Researcher: The target is the Antitoxin Xre/MbcA/ParS-like toxin-binding domain-containing protein from Shewanella.

Target sequence: MPEIDSNEPRAVSVGIRAVLKILEKWSCDQQQVKALLKLPENYNDLDFEHENFSLEQVERVRCILNIHASLRTLFTNPENVYGFMSMVNHNSPFNGSTPLNFILNDKAYNFQLVIKHLESQLY

Starting minibinder: HRVIPEEPDHPEFRRVAQLLSALYEFLRELQENGEGLDDEDVFLGLAFIIQRVYGVGRRQGSEFARYVIAQ

Co-folded model of the target and the binder:
């Protein structure tokens, strides 16, 4: 098989489309999706294969895919896989908030804190 | 940057392979549920994550994606 360039527009489009489905299953509304991915108001009309995305946008896509993959590894029940982000979590770093609200904060580092938390649950 | 070890029994290799297998299963679910993903899209989605999350080149990323799919 030929080598695939990860910057190929088709690969980026697949990643974003997958994340949009994940966020739908997390029950995110349109404003939350825009905030998480730094997308414009008209994102439902975009042809993702022909859009130029910033490094920050791509990084956020990567983080959400990583979070979802970790949840699928931790849980077999879809209710837990997709519900975790919306459940109040008293453990650090969430401290009584939901993981979804935690990454909705305007601190890009919060994605990495969720990833690290989930990785700690896998070991 | 994360470096993916080449040894299959290395803990980091197994952790990465486990994560990517979970994503492969998810991409297959989208494909099966009519989201318009063909087999090449599934491969590209895996390659996208391997290369961007783990900082590996196109060749290594593509090879690891094929390994995950073959399992």
């Amino acid at each position: 098989m030929p080598e695939i360039d990860s910057n190929e527009p088709r690969a980026v489009s697949v990643g974003i489309r997958a994340v949009l489905k994940i966020l739908e299953k997390w029950s995110c509304d349109q404003q939350q999706v825009k905030a998480l991915l730094k997308l414009p108001e008209n994102y439902n009309d975009l042809d993702f294969e022909h859009e130029n995305f910033s490094l920050e946008q791509v990084e956020r896509v990567r983080c959400i895919l990583n979070i979802h993959a970790s949840l699928r590894t931790l849980f077999t029940n879809p209710e837990n896989v997709y519900g975790f982000m919306s459940m109040v979590n008293h453990n650090s770093p969430f401290n009584g908030s939901t993981p979804l609200n935690f990454i909705l904060n305007d601190k890009a580092y919060n994605f990495q804190l969720v990833i690290k938390h989930l990785e700690s649950q896998l070991y | 940057h994360r470096v993916i070890p080449e040894e299959p029994d290395h803990p980091e290799f197994r952790r990465v392979a486990q994560l990517l297998s979970a994503l492969y299963e998810f991409l297959r679910e989208l494909q099966e549920n009519g989201e318009g993903l063909d087999d090449e899209d599934v491969f590209l989605g895996l390659a996208f994550i391997i290369q961007r999350v783990y900082g590996v080149g196109r060749r290594q990323g593509s090879e690891f994606a094929r390994y995950v799919i073959a399992q």

Modeller: All structures and binding effects here are predicted, not measured.

Researcher: What happens with binder Leu23 to His in helix 1 and Ser62 to Arg in helix 3?

Modeller: This variant ranks better and becomes the working design. His23 rests against target Leu65 and Ala69, which leucine only grazes. Arg62 forms a salt bridge with target Asp5, something serine cannot do. Either mutation could explain the gain.

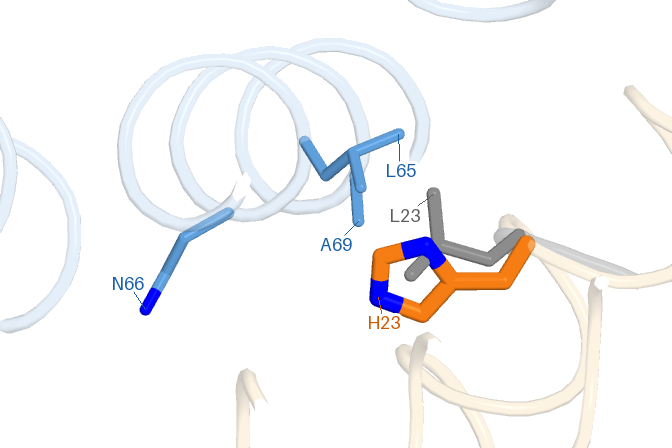
Leu23 to His, old side chain gray and new orange, with target Leu65, Asn66 and Ala69 in blue. Here and below, any dashes link polar atoms that lie close in one sampled model; a bond that most other predictions lack is treated as absent in the text.

Researcher: And binder Glu29 to Ala in helix 1, with Glu35 to Arg in the following loop?

Modeller: Predicted binding is greatly reduced. Ala29 gives up the salt bridge to target Arg72. Arg35 pairs with target Glu24, but puts positive charge beside target Lys21, the glutamate's former partner. Both acids probably suit these basic neighbours.

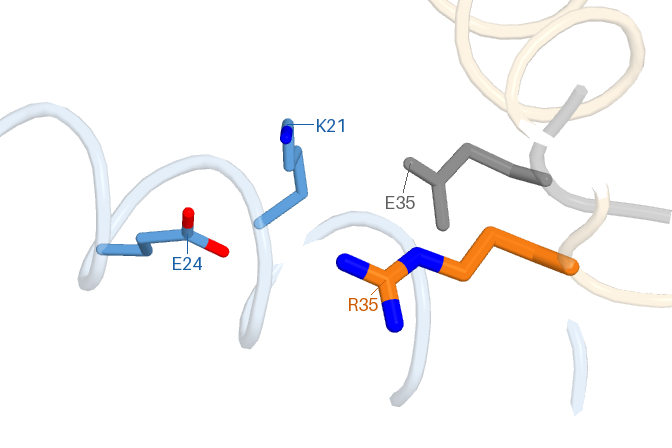
Glu35 to Arg, with target Lys21 and Glu24.

Researcher: What about Leu19 to Asn and Glu29 to Asp, both in helix 1?

Modeller: The pair ranks worse. Polar Asn19 loses leucine's packing against target Ala69 and Leu122. Asp29 keeps its charge but seems too short to bridge to target Arg72.

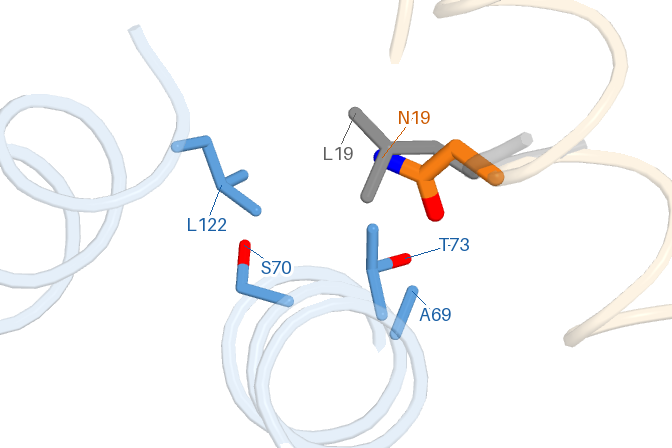
Leu19 to Asn, with target Ala69, Ser70, Thr73 and Leu122.

Researcher: How do Gly45 to Ile in helix 2 and Arg59 to Tyr in helix 3 fare?

Modeller: They are expected to hurt badly. Ile45 adds packing against target Val14 and Gly15, but binder Leu44 loses target Ala11, and binder Phe48 loses target Gly15. The bulk may wedge the helices apart. Neither side chain at 59 makes lasting target contact.

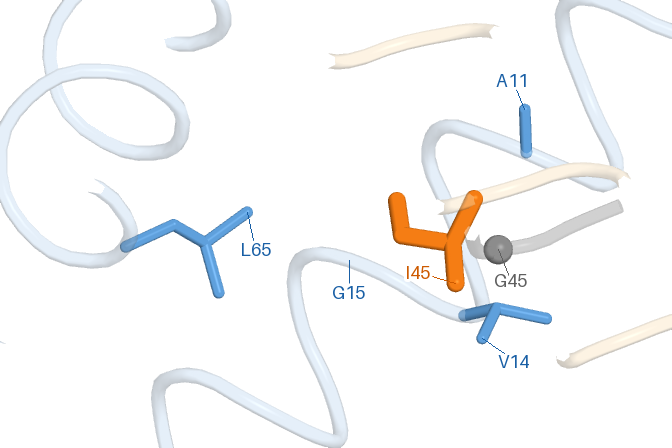
Gly45 to Ile, with target Ala11, Val14, Gly15 and Leu65.

Researcher: What of Phe26 to Pro in helix 1, with Arg59 to Lys?

Modeller: This variant is predicted to bind more weakly. Proline keeps phenylalanine's contacts with target Ala18 and Ile22, loses target Lys25 and His68, and may distort the helix. Target Arg72 switches its salt bridge from binder Glu29 to Glu25. Lys59 stays off the target.

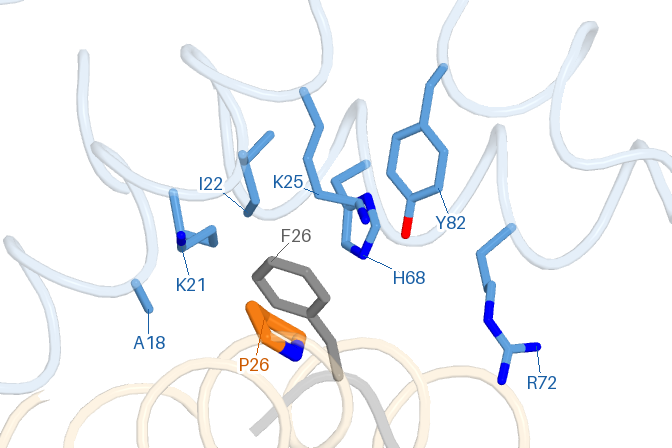
Phe26 to Pro, with target Ala18, Ile22, Lys25, His68 and Arg72.

Researcher: And Leu30 to Glu alone, in helix 1?

Modeller: It ranks far worse. Leucine lies against target Ala18 and Lys21, whereas glutamate keeps only the lysine. Binder Glu35 also loses its backbone hydrogen bond to target Arg17. Despite the nearby positive charge, this spot appears to need a hydrophobic side chain.

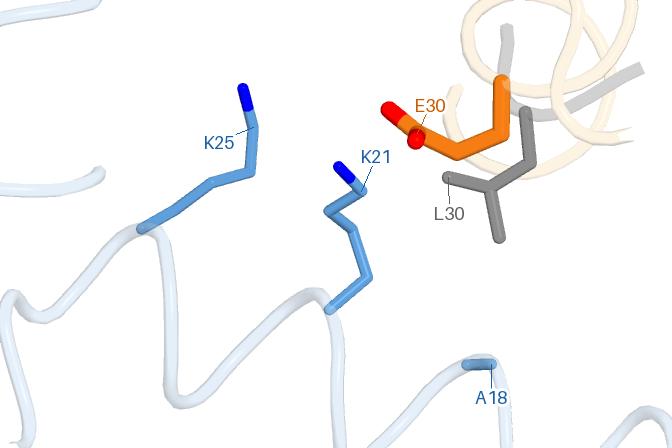
Leu30 to Glu, with target Ala18, Lys21 and Lys25.

Researcher: What do Arg59 to Ile and Arg62 to Lys do?

Modeller: Predicted binding is essentially unchanged, so neither is kept. Position 59 still has no steady partner, and Lys62 only brushes target Asp5. Arginine's salt bridge there seems dispensable, at least when a positive charge remains.

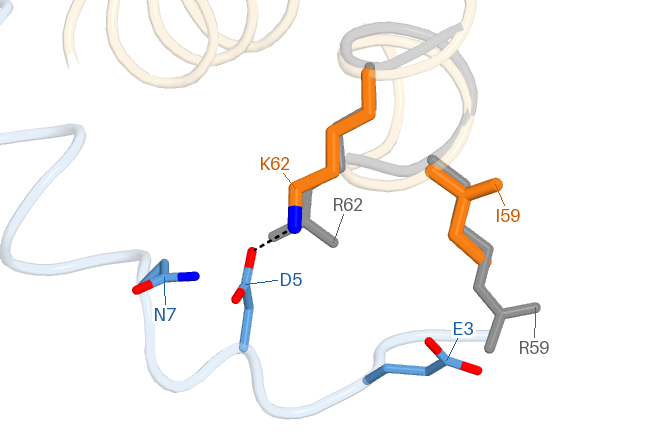
Arg62 to Lys and Arg59 to Ile, with target Glu3, Asp5 and Asn7.

Researcher: How about Glu40 to Asp in helix 2, with Arg62 to Ser?

Modeller: Together they are expected to reduce affinity. Position 40 shifts from target Arg10 to target Pro2, and Ser62 loses the bridge to target Asp5. New packing by binder Phe43 and Leu44 at the target's N-terminus apparently fails to compensate.

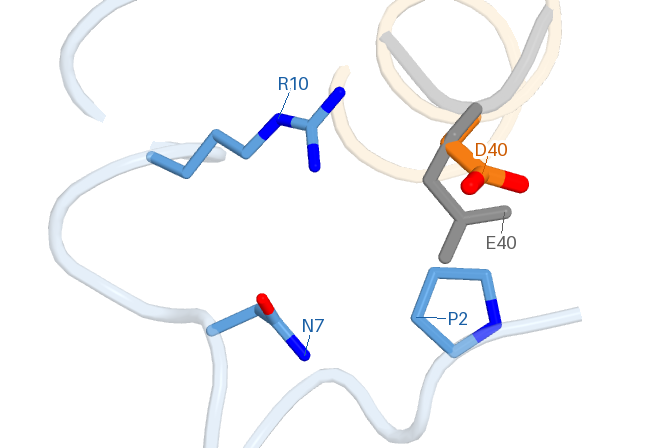
Glu40 to Asp, with target Pro2, Asn7 and Arg10.

Researcher: And Glu35 to Asp with Arg62 to Asp?

Modeller: This variant ranks worse. Asp35 preserves the salt bridge to target Lys21 but loses the backbone hydrogen bond to target Arg17. Asp62 parts from target Asp5, plausibly through charge repulsion. The two effects cannot be separated.

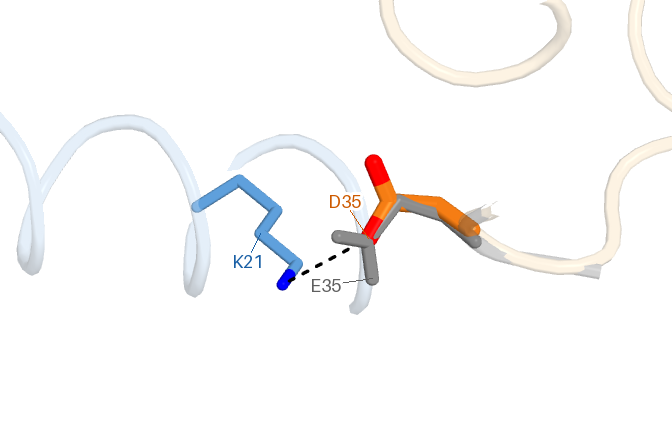
Glu35 to Asp, with target Lys21.

Researcher: What about Leu27 to Phe in helix 1 and Leu37 to Ile in the loop?

Modeller: Predicted binding is reduced. Phe27 presses more closely on target Val14 and Ala18, but Ile37 lets go of that valine. Binder Leu19 also loses target Ala69, suggesting that even swaps between hydrophobic shapes can disturb the wider fit.

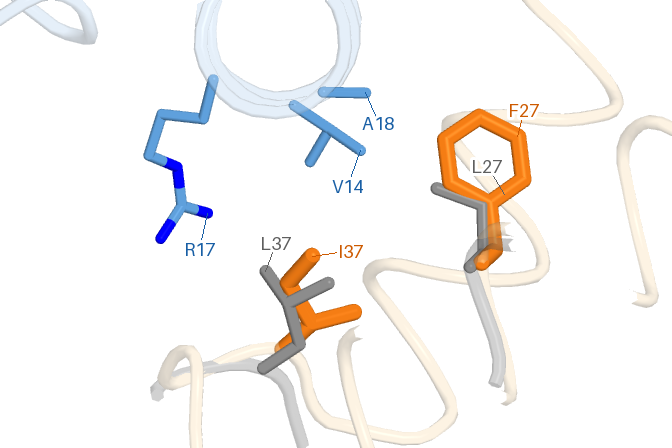
Leu27 to Phe and Leu37 to Ile, with target Val14, Arg17 and Ala18.

Researcher: What does Phe48 to Trp do in helix 2?

Modeller: It is expected to enhance affinity and joins the working design. Both rings contact target Ala11, Val12, Gly15 and Val61, but the larger indole probably fills this nonpolar patch better. Binder Arg15 also gains a hydrogen bond to the backbone of target Leu122.

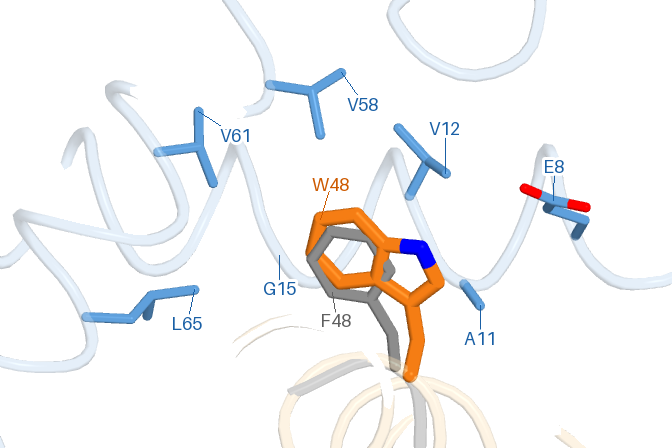
Phe48 to Trp, with target Ala11, Val12, Gly15 and Val61.

Researcher: And Leu20 to Ala in helix 1, with Tyr54 to His in helix 2?

Modeller: The variant ranks better, and both mutations carry forward. Neither position steadily touches the target before or after. Binder Glu25 gains a salt bridge to target Arg72, while binder Arg15 and Leu19 lose target Leu122. These contacts do not clearly explain the gain.

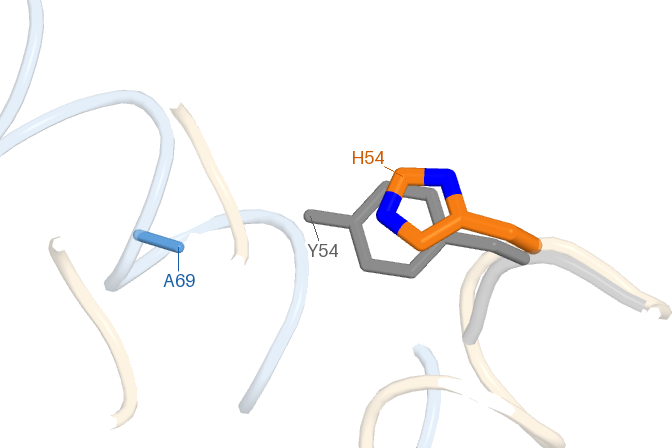
Tyr54 to His, with target Ala69.

Researcher: How do Glu6 to Met in the N-terminal loop and Arg58 to Asp in helix 3 compare?

Modeller: They rank about level with the working design, which stays. Position 6 remains off the target. Asp58 trades a salt bridge with target Asp5 for hydrogen bonds to the backbone of target Ile4 and Asp5, perhaps offset by the like charges now close together. Binder Arg62 loses its bridge too, while binder Glu40 gains one to target Arg10.

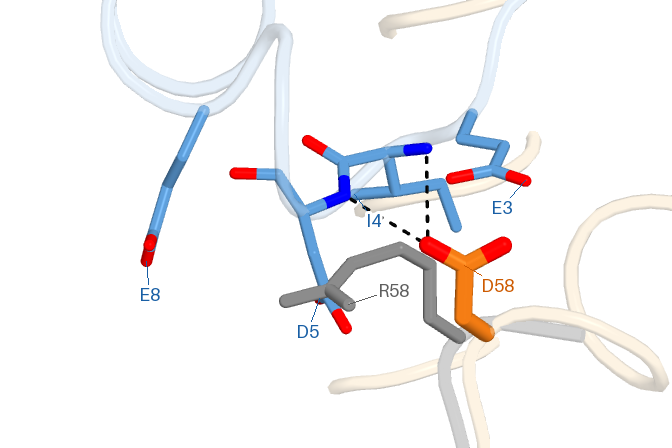
Arg58 to Asp, with target Glu3, Ile4, Asp5 and Glu8.

Researcher: What about Arg2 to Phe in the N-terminal loop, with Trp48 to Phe?

Modeller: This variant is predicted to bind more weakly. Neither side chain at position 2 holds the target here. Phe48 keeps target Ala11 and Val12 but loses target Gly15, Val58 and Val61, again suggesting that the larger ring fits better.

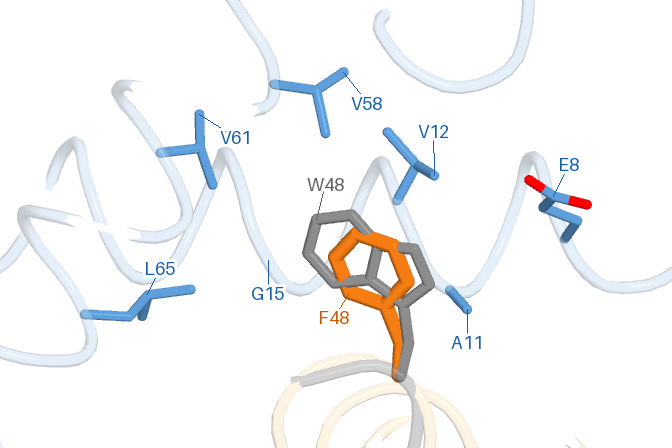
Trp48 to Phe, with target Ala11, Val12, Gly15, Val58 and Val61.

Researcher: And Leu44 to Glu in helix 2?

Modeller: Predicted binding is about the same, and leucine stays. Leucine touches target Asn7, Arg10 and Ala11. Glutamate keeps only the asparagine but hydrogen-bonds to it, which may balance the lost packing.

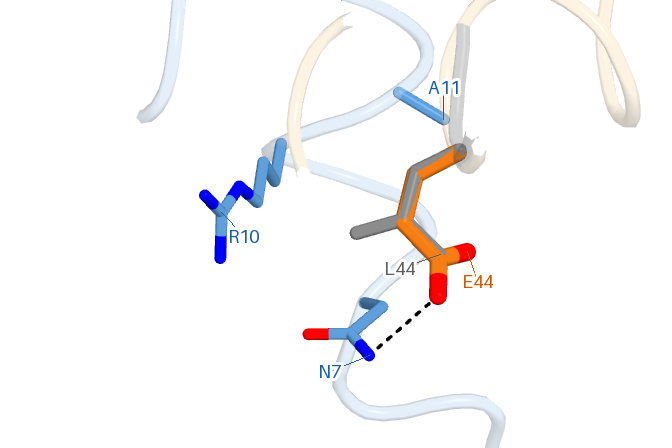
Leu44 to Glu, with target Asn7, Arg10 and Ala11.

Researcher: What happens with Asp41 to Tyr and Gly45 to Phe, both in helix 2?

Modeller: They are expected to hurt. Tyr41 gains a hydrogen bond to target Glu49, and Phe45 reaches target Val14, Gly15 and Leu65. However, binder positions 38 and 41 lose their salt bridges to target Arg10, with Glu40 stepping in, and binder Glu25 loses its bridge to target Arg72. The added bulk may displace these charge pairs.

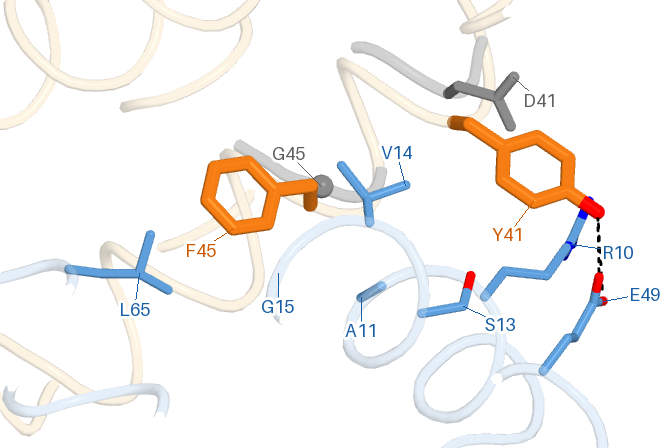
Asp41 to Tyr and Gly45 to Phe, with target Arg10, Val14, Gly15, Glu49 and Leu65.

Researcher: Which design ranks best overall?

Modeller: The one carrying Leu20 to Ala, Leu23 to His, Phe48 to Trp, Tyr54 to His and Ser62 to Arg. It ranks far better than the start, and its interface is predicted with confidence.

Final sequence: HRVIPEEPDHPEFRRVAQLASAHYEFLRELQENGEGLDDEDVFLGLAWIIQRVHGVGRRQGREFARYVIAQ

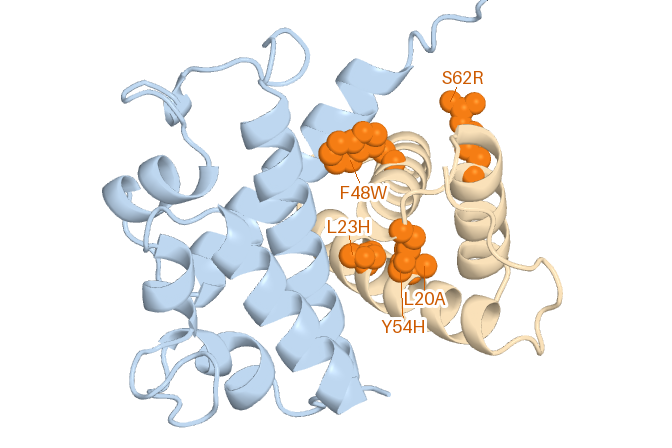
The final complex, target pale blue and binder pale orange, with side chains that differ from the start as orange spheres.

Researcher: What does this target want from a binder?

Modeller: The predictions favor a hydrophobic centre bordered by complementary charges. Single mutations give the clearest support to a large aromatic, Trp, at binder position 48 and nonpolar Leu at 30. Paired mutations suggest keeping Leu19, His23, Phe26 and Leu37 against the target's helices, and tiny Gly45 where space seems tight.

Around that centre, the favored binder offers Glu25 and Glu29 to target Arg72, Glu35 to target Lys21, and Asp38 and Asp41 to target Arg10. A positive residue at binder position 62 seems to suit target Asp5, while positions 44 and 58 tolerate acids. The predictions argue against glutamate at binder position 30 and, less directly, against bulk at 45, proline at 26, and shortening or removing the acids at 29 and 35.